# Mutating a minibinder against a bacterial RNase H type-1 domain-containing protein

The target, a bacterial RNase H type-1 domain-containing protein (possibly one domain of it): MIIYTDGGSRGNPGKAALGVVFCNEKGQTIKEYSEYLGDNLTNNEAEYLAVIFALKKFKLLFSKELAKKSELEIRSDSELIVRQLKAEYKILEEKIQKLFLEVWNLKFDFGKIKFKLIKREKNKQADFLVNQALDSQSKSQTLI

The starting minibinder, 68 residues long: MSLREFAEKALDAQKSEEIKKLVVAQAERSKEHGQMEDIRAFLAAQAGEEFKNLTDEELAEVVDLMGQ

Backbone model:
Amino acid sequence: MIIYTDGGSRGNPGKAALGVVFCNEKGQTIKEYSEYLGDNLTNNEAEYLAVIFALKKFKLLFSKELAKKSELEIRSDSELIVRQLKAEYKILEEKIQKLFLEVWNLKFDFGKIKFKLIKREKNKQADFLVNQALDSQSKSQTLI
Amino acid sequence: MSLREFAEKALDAQKSEEIKKLVVAQAERSKEHGQMEDIRAFLAAQAGEEFKNLTDEELAEVVDLMGQ
Repeated sequence: MIIYTDGGSRGNPGKAALGVVFCNEKGQTIKEYSEYLGDNLTNNEAEYLAVIFALKKFKLLFSKELAKKSELEIRSDSELIVRQLKAEYKILEEKIQKLFLEVWNLKFDFGKIKFKLIKREKNKQADFLVNQALDSQSKSQTLI
Repeated sequence: MSLREFAEKALDAQKSEEIKKLVVAQAERSKEHGQMEDIRAFLAAQAGEEFKNLTDEELAEVVDLMGQ
């Protein structure tokens, strides 16, 4: 199964959201998620939270038993997080290291997880879902 | 470098006491599941490339020493 993830914030740090798209082997969309993450989050924190959300959501949709037999390809347009998740880059920030360790813990529930860097042009639907969540939150939090 | 020195280096590379505890717990869990490459790759990236040269047995002992 292929899973597209994107996360972002307006302000960096600022209000953040995630976008996650589950695709079958034929490239067809199975499920989409657009979720507001809160305030005071960086783009990189949001990117990690999108991966964490995708892995947790897979187990809810398909079961822990099926997850253990599954090979997932997580696609992201963030070179930094893909390199960090592949243990190719040193993680310098404690907040990011905590999120990395949460991904490491979640990986035990799966057969195999691959992280793949893709171009931003190939991640447009996940990006749309991020912006959808942020736009909806802005309408809900109009302060007078 | 001795295996104890590797363990000290692995712990010293972590950002805080909280992170040290989390890393030890995660490394112990990976060892219990026989997933030593995840530990090797993480420590090589965070603490130094010399961790790539440890055998699975040496790395398992390093993890044990980190938890002491």

The site comprised a target loop, Ala87 to Leu92, and the following helix, which presented Glu94, Gln97 and Lys98, then the more hydrophobic stretch of Phe100, Leu101, Trp104, Asn105 and Phe108. The binder met it with helix 2, the loop before it, and helix 3. All structures and binding outcomes here were computed rather than measured, with binding judged by how a model scored the interface.

Each mutant was made from, and compared with, the parent sequence, meaning the best design up to that point.

## S16L/I39Q/A41V

S16L/I39Q/A41V gave a large predicted loss. In the parent sequence, binder Ser16 hydrogen-bonded to target Glu94, while Ile39 and Ala41 only grazed target Trp104 and Ala87, respectively. The mutant could not be placed reliably on the target, so its contacts were unknown. A leucine side chain cannot make serine's hydrogen bond, but any of the three mutations could have contributed.

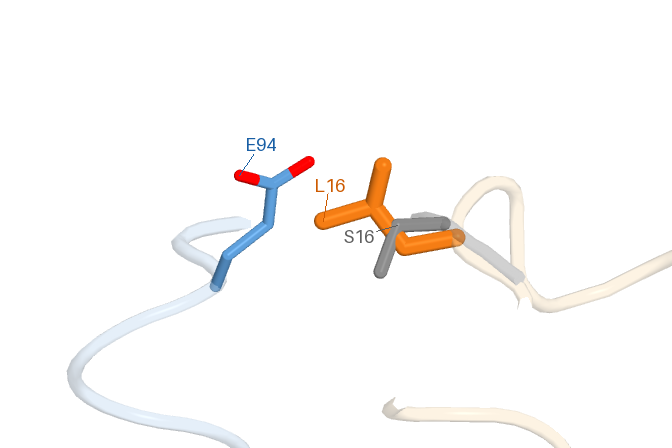
S16L beside target Glu94, with the old side chain gray, the new one orange and target residues blue. Dashes in these pictures mark polar contacts in a single prediction; the description keeps to bonds found in a majority of the models.

## S30G/Q46N

Predicted binding was reduced by S30G/Q46N. Ser30, on binder helix 2, had hydrogen-bonded to target Trp104 and rested against Phe108; glycine kept only a faint contact with Phe108. On helix 3, Asn46 preserved the glutamine's hydrogen bond to the target Ile91 backbone and its contact with Lys90, but no longer packed against Ile91. Either shortening could explain the loss.

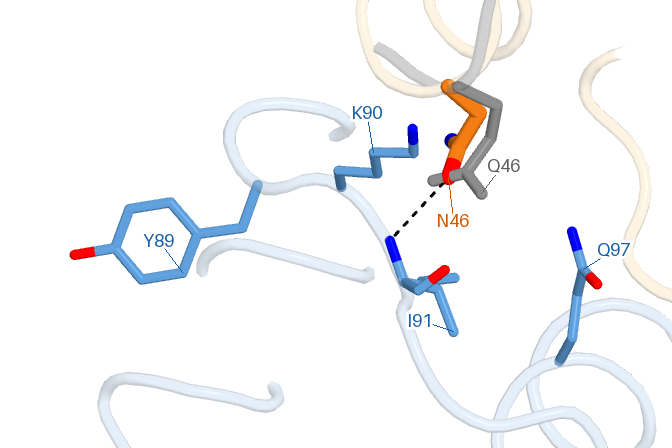
Q46N with target Tyr89, Lys90, Ile91 and Gln97.

## L22S/F42W

The L22S/F42W mutant was a poorer predicted binder. Serine at position 22 of helix 2 gave up most of leucine's contact with target Leu101, which binder Gln26 also stopped touching. On helix 3, Trp42 met the same target residues as phenylalanine had, Phe100 and Trp104. Uncovering the hydrophobic Leu101 was a plausible cause, although a cost from the larger ring could not be excluded.

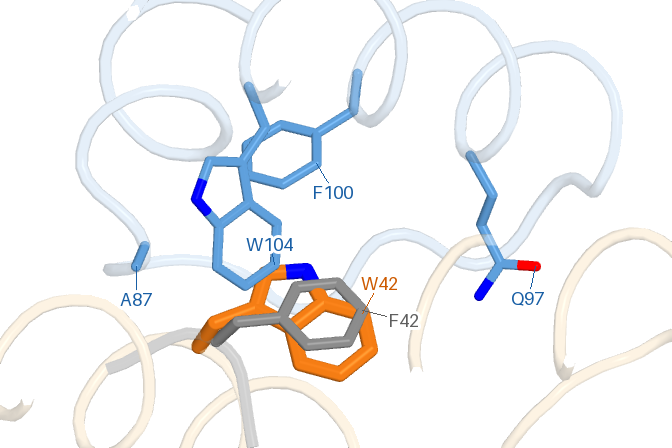
F42W with target Ala87, Gln97, Phe100 and Trp104.

## S16T/L22I/Q46T

S16T/L22I/Q46T was predicted to impair binding severely. Binder Thr16 touched target Glu94 without serine's hydrogen bond, and Ile22 stayed on Leu101. Thr46 lay against target Gln97, abandoning Lys90 and the Ile91 backbone bond. Binder Ala45 picked up its own backbone bond to Ile91, and Phe42 reached Leu101 as Gln26 left it. The new contacts apparently did not compensate, and the β-branched residues may also have suited the helices poorly.

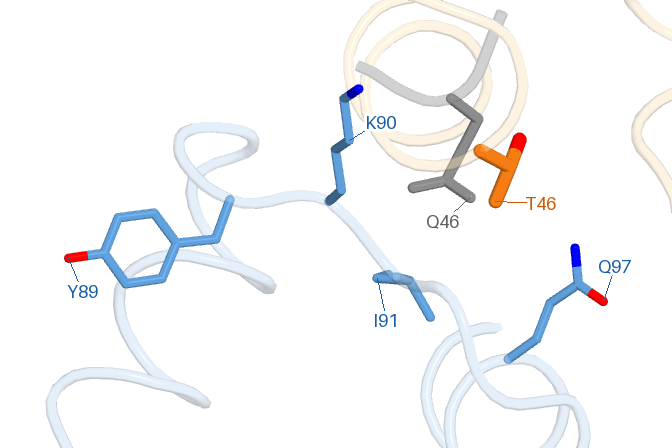
Q46T with target Tyr89, Lys90, Ile91 and Gln97.

## E18Q

E18Q left predicted binding essentially unchanged and was not kept. Glu18, early in binder helix 2, had formed a salt bridge with target Lys98 while sitting near the like-charged Glu94. Neutral glutamine hydrogen-bonded to Lys98 instead, so losing an attraction and a repulsion may have roughly cancelled. A salt bridge between binder Asp38 and target Lys107 also disappeared.

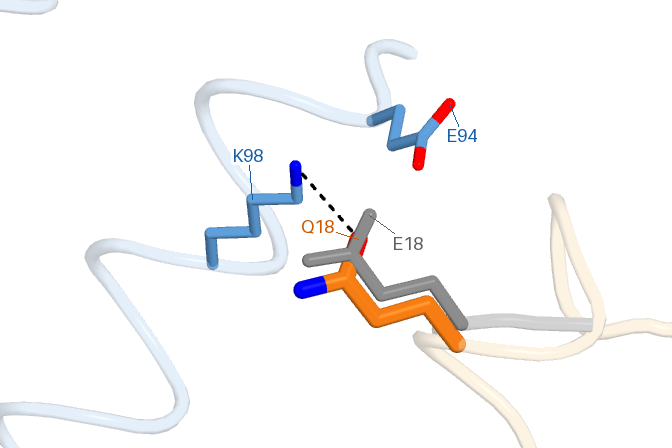
E18Q with target Glu94 and Lys98.

## K15R/A41M/Q46G

A large predicted loss followed K15R/A41M/Q46G. In the binder loop, Lys15 had lain against target Leu92 and Glu94; arginine kept Leu92 and bonded to its backbone, but left Glu94. Met41, like alanine, hardly reached target Ala87. Gly46 lost the Ile91 backbone bond and nearly all contact with the target loop. That was the most visible damage, though its effect was not isolated.

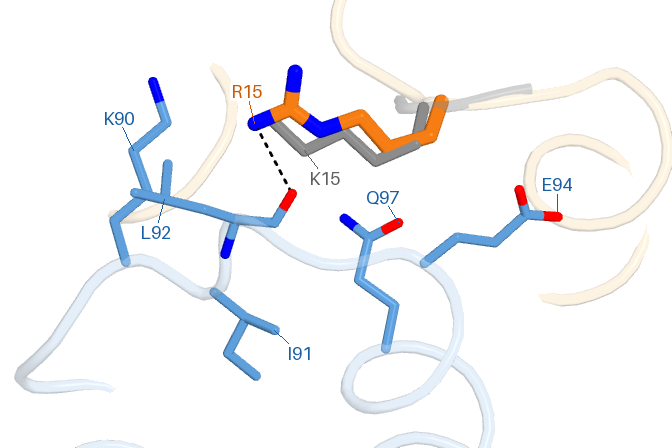
K15R with target Lys90, Ile91, Leu92, Glu94 and Gln97.

## H33R

H33R improved predicted binding, and this mutant became the parent sequence. His33, at the end of binder helix 2, had packed against target Phe108. Arginine kept that contact and added a hydrogen bond to the Phe108 backbone, probably thanks to its longer reach. This seemed to outweigh both the nearby positive charge of target Lys68 and a lost contact between binder Gln26 and target Leu101.

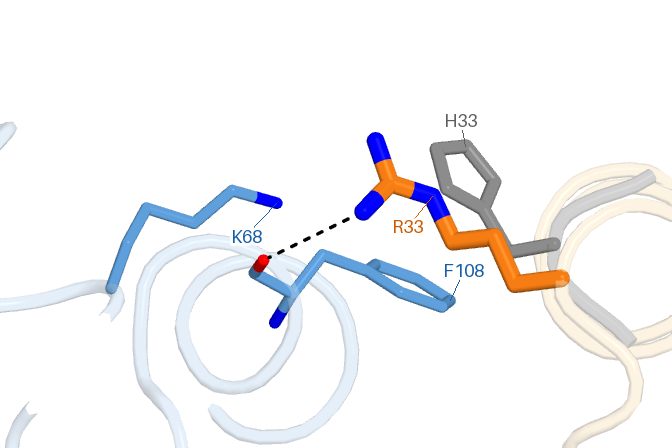
H33R with target Lys68 and Phe108.

## E18R

The E18R mutant was far inferior by the score. Reversing the charge removed the repulsion from target Glu94, but replaced the salt bridge to Lys98 with two neighboring positive charges. Binder Lys15 also lost a hydrogen bond to the target Leu92 backbone. Together with E18Q, this suggested that the salt bridge was dispensable but a positive charge beside Lys98 was costly.

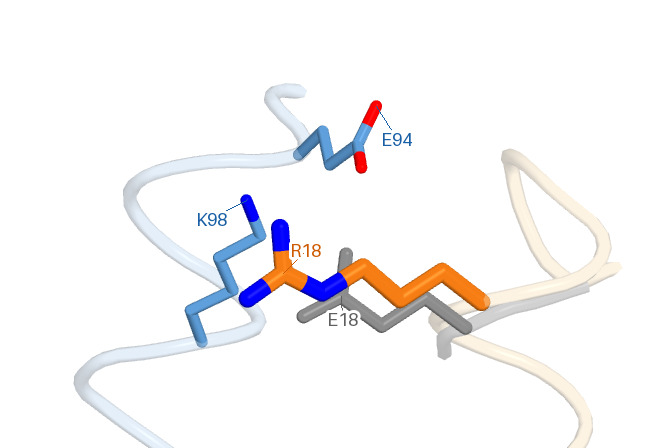
E18R with target Glu94 and Lys98.

## A41I

A41I sharply reduced predicted binding. On binder helix 3, isoleucine packed against target Ala87, which alanine had only brushed, while binder Lys15 lost contact with target Glu94. These contacts did not explain so large a loss. Position 41 may tolerate bulk poorly, which would also fit the earlier mutants carrying valine or methionine there.

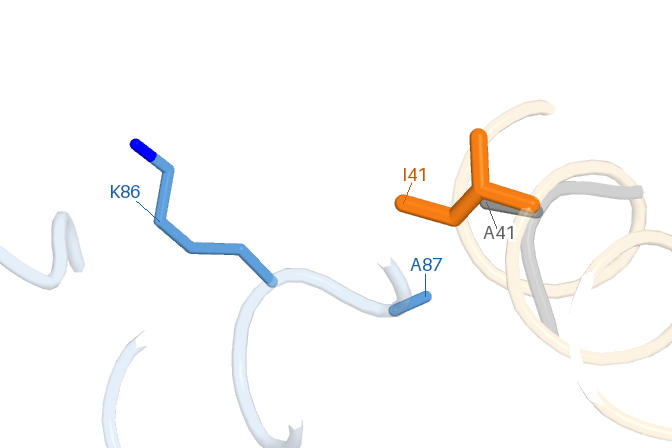
A41I with target Lys86 and Ala87.

## Q26I/S30T

Q26I/S30T produced a predicted gain and joined H33R in the parent sequence. On binder helix 2, Gln26 had contacted target Trp104 and Asn105, whereas isoleucine spanned Leu101, Trp104 and Phe108. Thr30 retained serine's hydrogen bond to Trp104 and its Phe108 contact and, with an extra methyl group, also packed against Trp104. Binder Ala45 eased away from target Ala87. Better coverage of the hydrophobic patch was the likely benefit, but neither mutation was tested alone.

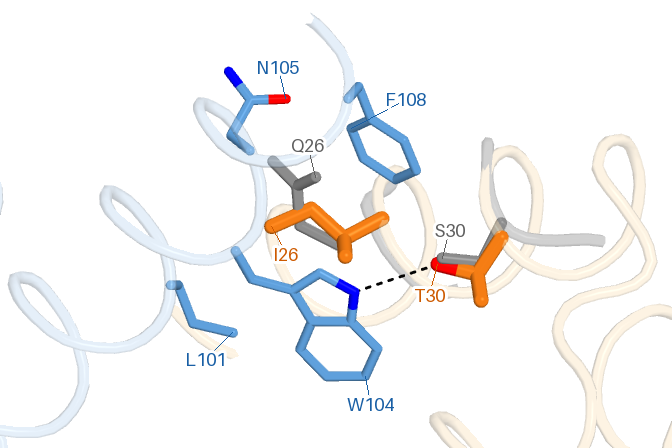
Q26I/S30T with target Leu101, Trp104, Asn105 and Phe108.

## A45G

A45G made a poorer predicted binder. Ala45, on binder helix 3, had made only glancing contacts with target Ala87, Tyr89 and Lys90, and glycine lost the one with Tyr89. With so little changed at the interface, glycine's tendency to destabilize helices may have mattered more.

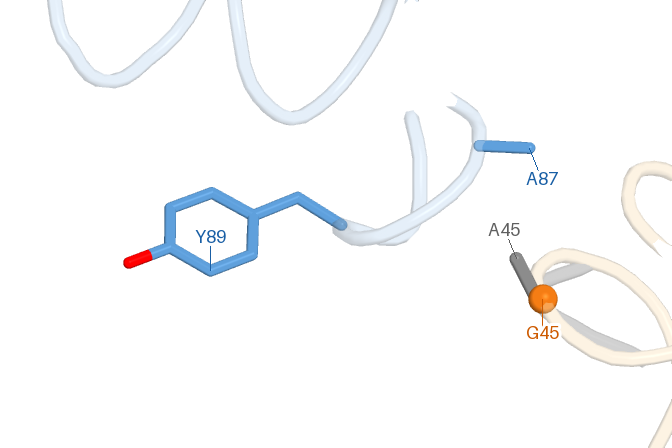
A45G with target Ala87 and Tyr89.

## K15A/S16P

Predicted binding fell steeply with K15A/S16P. Binder Lys15 had rested on target Leu92 and Glu94, but alanine found no consistent partner. Pro16 touched Glu94 without serine's hydrogen bond. Proline has neither a hydroxyl nor a backbone NH to donate, and its rigid ring may have reshaped the binder loop.

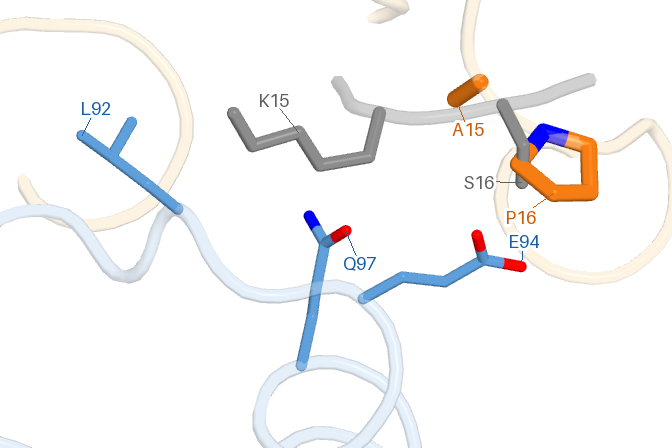
K15A/S16P with target Leu92, Glu94 and Gln97.

## Q14L/K15A/A27L

Q14L/K15A/A27L was superior by the score, and all three mutations were carried forward. In the binder loop, Leu14 skimmed target Gln97 just as glutamine had. Ala15 gave up target Leu92 but stayed against Glu94, and its backbone hydrogen-bonded to Gln97. On helix 2, Leu27 reached target Trp104, where alanine had made no lasting contact.

Elsewhere, binder Ile26 gained contact with target Asn105, and Ala45 with Ala87. Binder Arg29 lost its hydrogen bond to Asn105, while Thr30 left Phe108 and Gln46 left Lys90. Extra cover on Trp104 and the new backbone bond were both plausible sources of the gain. Since K15A was tolerated here, proline became the likelier culprit in the previous mutant.

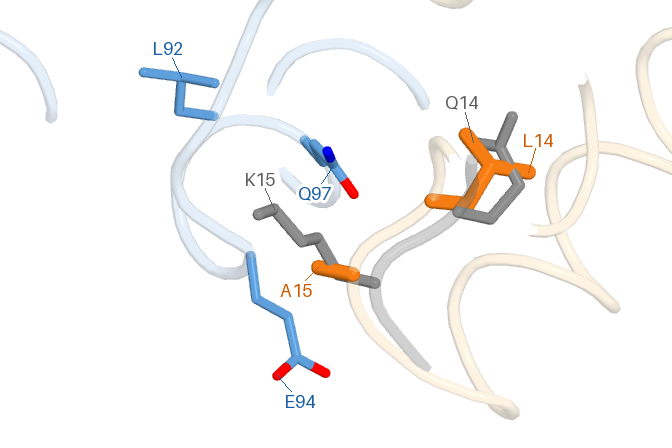
Q14L/K15A with target Leu92, Glu94 and Gln97.

## F42Y

With F42Y, predicted binding stayed about level, so the parent sequence kept phenylalanine. Both rings sat against target Phe100 and Trp104, and the added hydroxyl found no hydrogen-bond partner on the target. The bond from binder Arg33 to the target Phe108 backbone, absent from the parent sequence by then, reappeared without evident benefit.

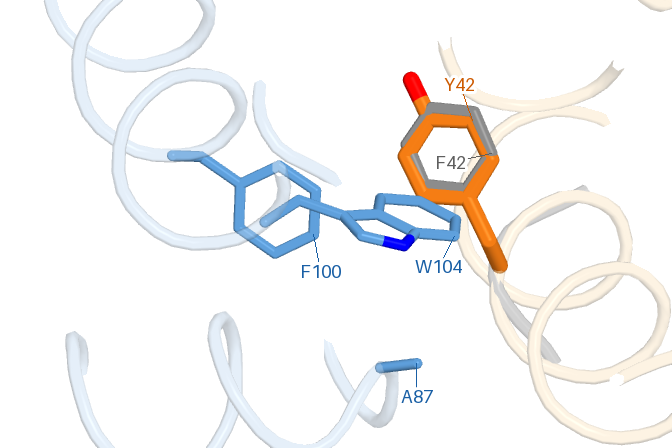
F42Y with target Ala87, Phe100 and Trp104.

## A15D/S16N/I26S

The A15D/S16N/I26S mutant was a much poorer predicted binder. Asp15 lost alanine's contacts with target Glu94 and Gln97, perhaps repelled by the glutamate, and Asn16 did not reproduce serine's bond to Glu94. Ser26 hydrogen-bonded to target Asn105 but surrendered isoleucine's hydrophobic contacts. Binder Ile19 also came off Leu101, and Leu27 off Trp104.

New contacts from binder Asp38 to target Trp104, and from Gln46 to Lys90 and the Tyr89 backbone, apparently could not offset the disruption of both the loop and helix 2.

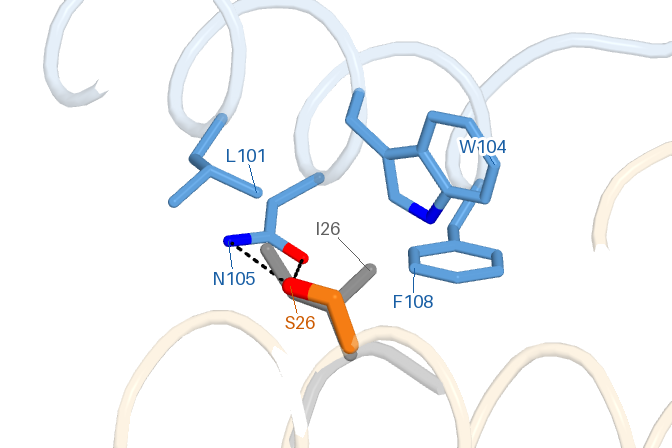
I26S with target Leu101, Trp104, Asn105 and Phe108.

## I19E/L27V/R29Q

I19E/L27V/R29Q was predicted to impair binding greatly. Binder Ile19 had nestled among target Glu94, Gln97, Lys98 and Leu101, with Leu27 on Trp104 and Arg29 on Phe108. No trustworthy arrangement of the mutant complex emerged, leaving only those old contacts to reason from. Burying a carboxylate near Glu94 was probably unfavorable, and the shorter residues at 27 and 29 may have fallen short of the aromatic rings.

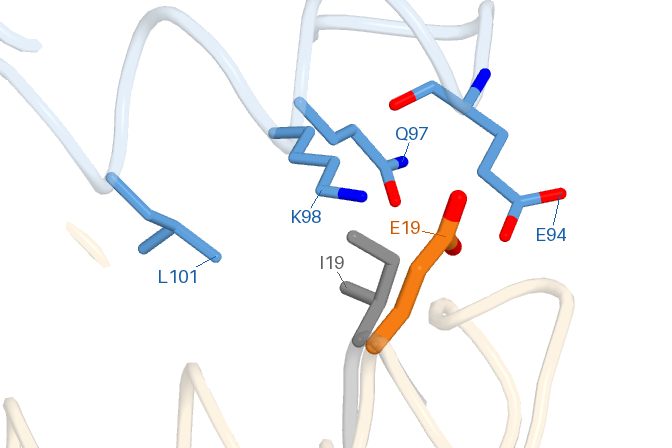
I19E laid onto the pose of the parent sequence, with target Glu94, Gln97, Lys98 and Leu101.

## The final design: Q14L/K15A/Q26I/A27L/S30T/H33R

The best sequence overall: MSLREFAEKALDALASEEIKKLVVAILERTKERGQMEDIRAFLAAQAGEEFKNLTDEELAEVVDLMGQ

It was a far better predicted binder than the starting design, and its interface was modelled with confidence.

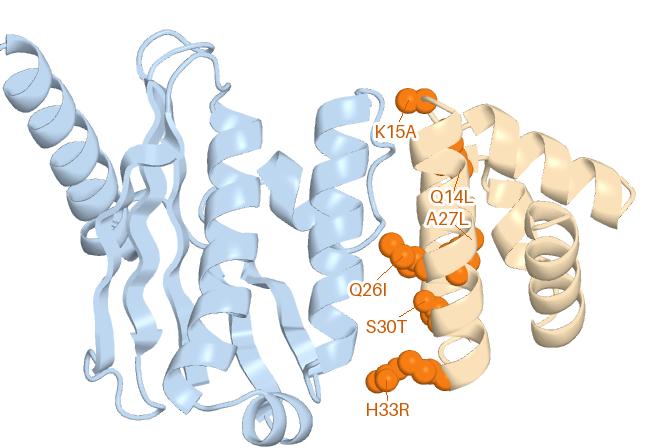
The whole final complex, with the target pale blue, the binder pale orange and side chains that differ from the start as orange spheres.

## What the predictions favored for this target

The predictions favored hydrophobic cover along the target helix. Binder Ile19, Leu22, Val23 and Ile26 gathered around target Leu101, while Ile26, Leu27 and Thr30 covered Trp104, with threonine also supplying a hydrogen bond. Phenylalanine or tyrosine at binder position 42 bridged target Phe100 and Trp104. Binder Arg29 and Arg33 lay against Phe108, and H33R was the only gain traced to a single mutation.

Around that core, the preferred contacts were polar: the binder Ala15 backbone to target Gln97, Ser16 to Glu94, and Gln46 to the Ile91 backbone. Every mutant that replaced Ser16 or Gln46 had reduced predicted binding, although each carried other mutations too. Binder position 18 accepted glutamate or glutamine opposite target Lys98.

Single mutations argued against arginine at binder position 18, isoleucine at 41 and glycine at 45, with alanine preferred at the latter two. Less directly, the combined mutants argued against acidic residues at 15 or 19, proline at 16, glycine at 30, and small polar side chains at 22 or 26 that would leave the target's hydrophobic patch uncovered.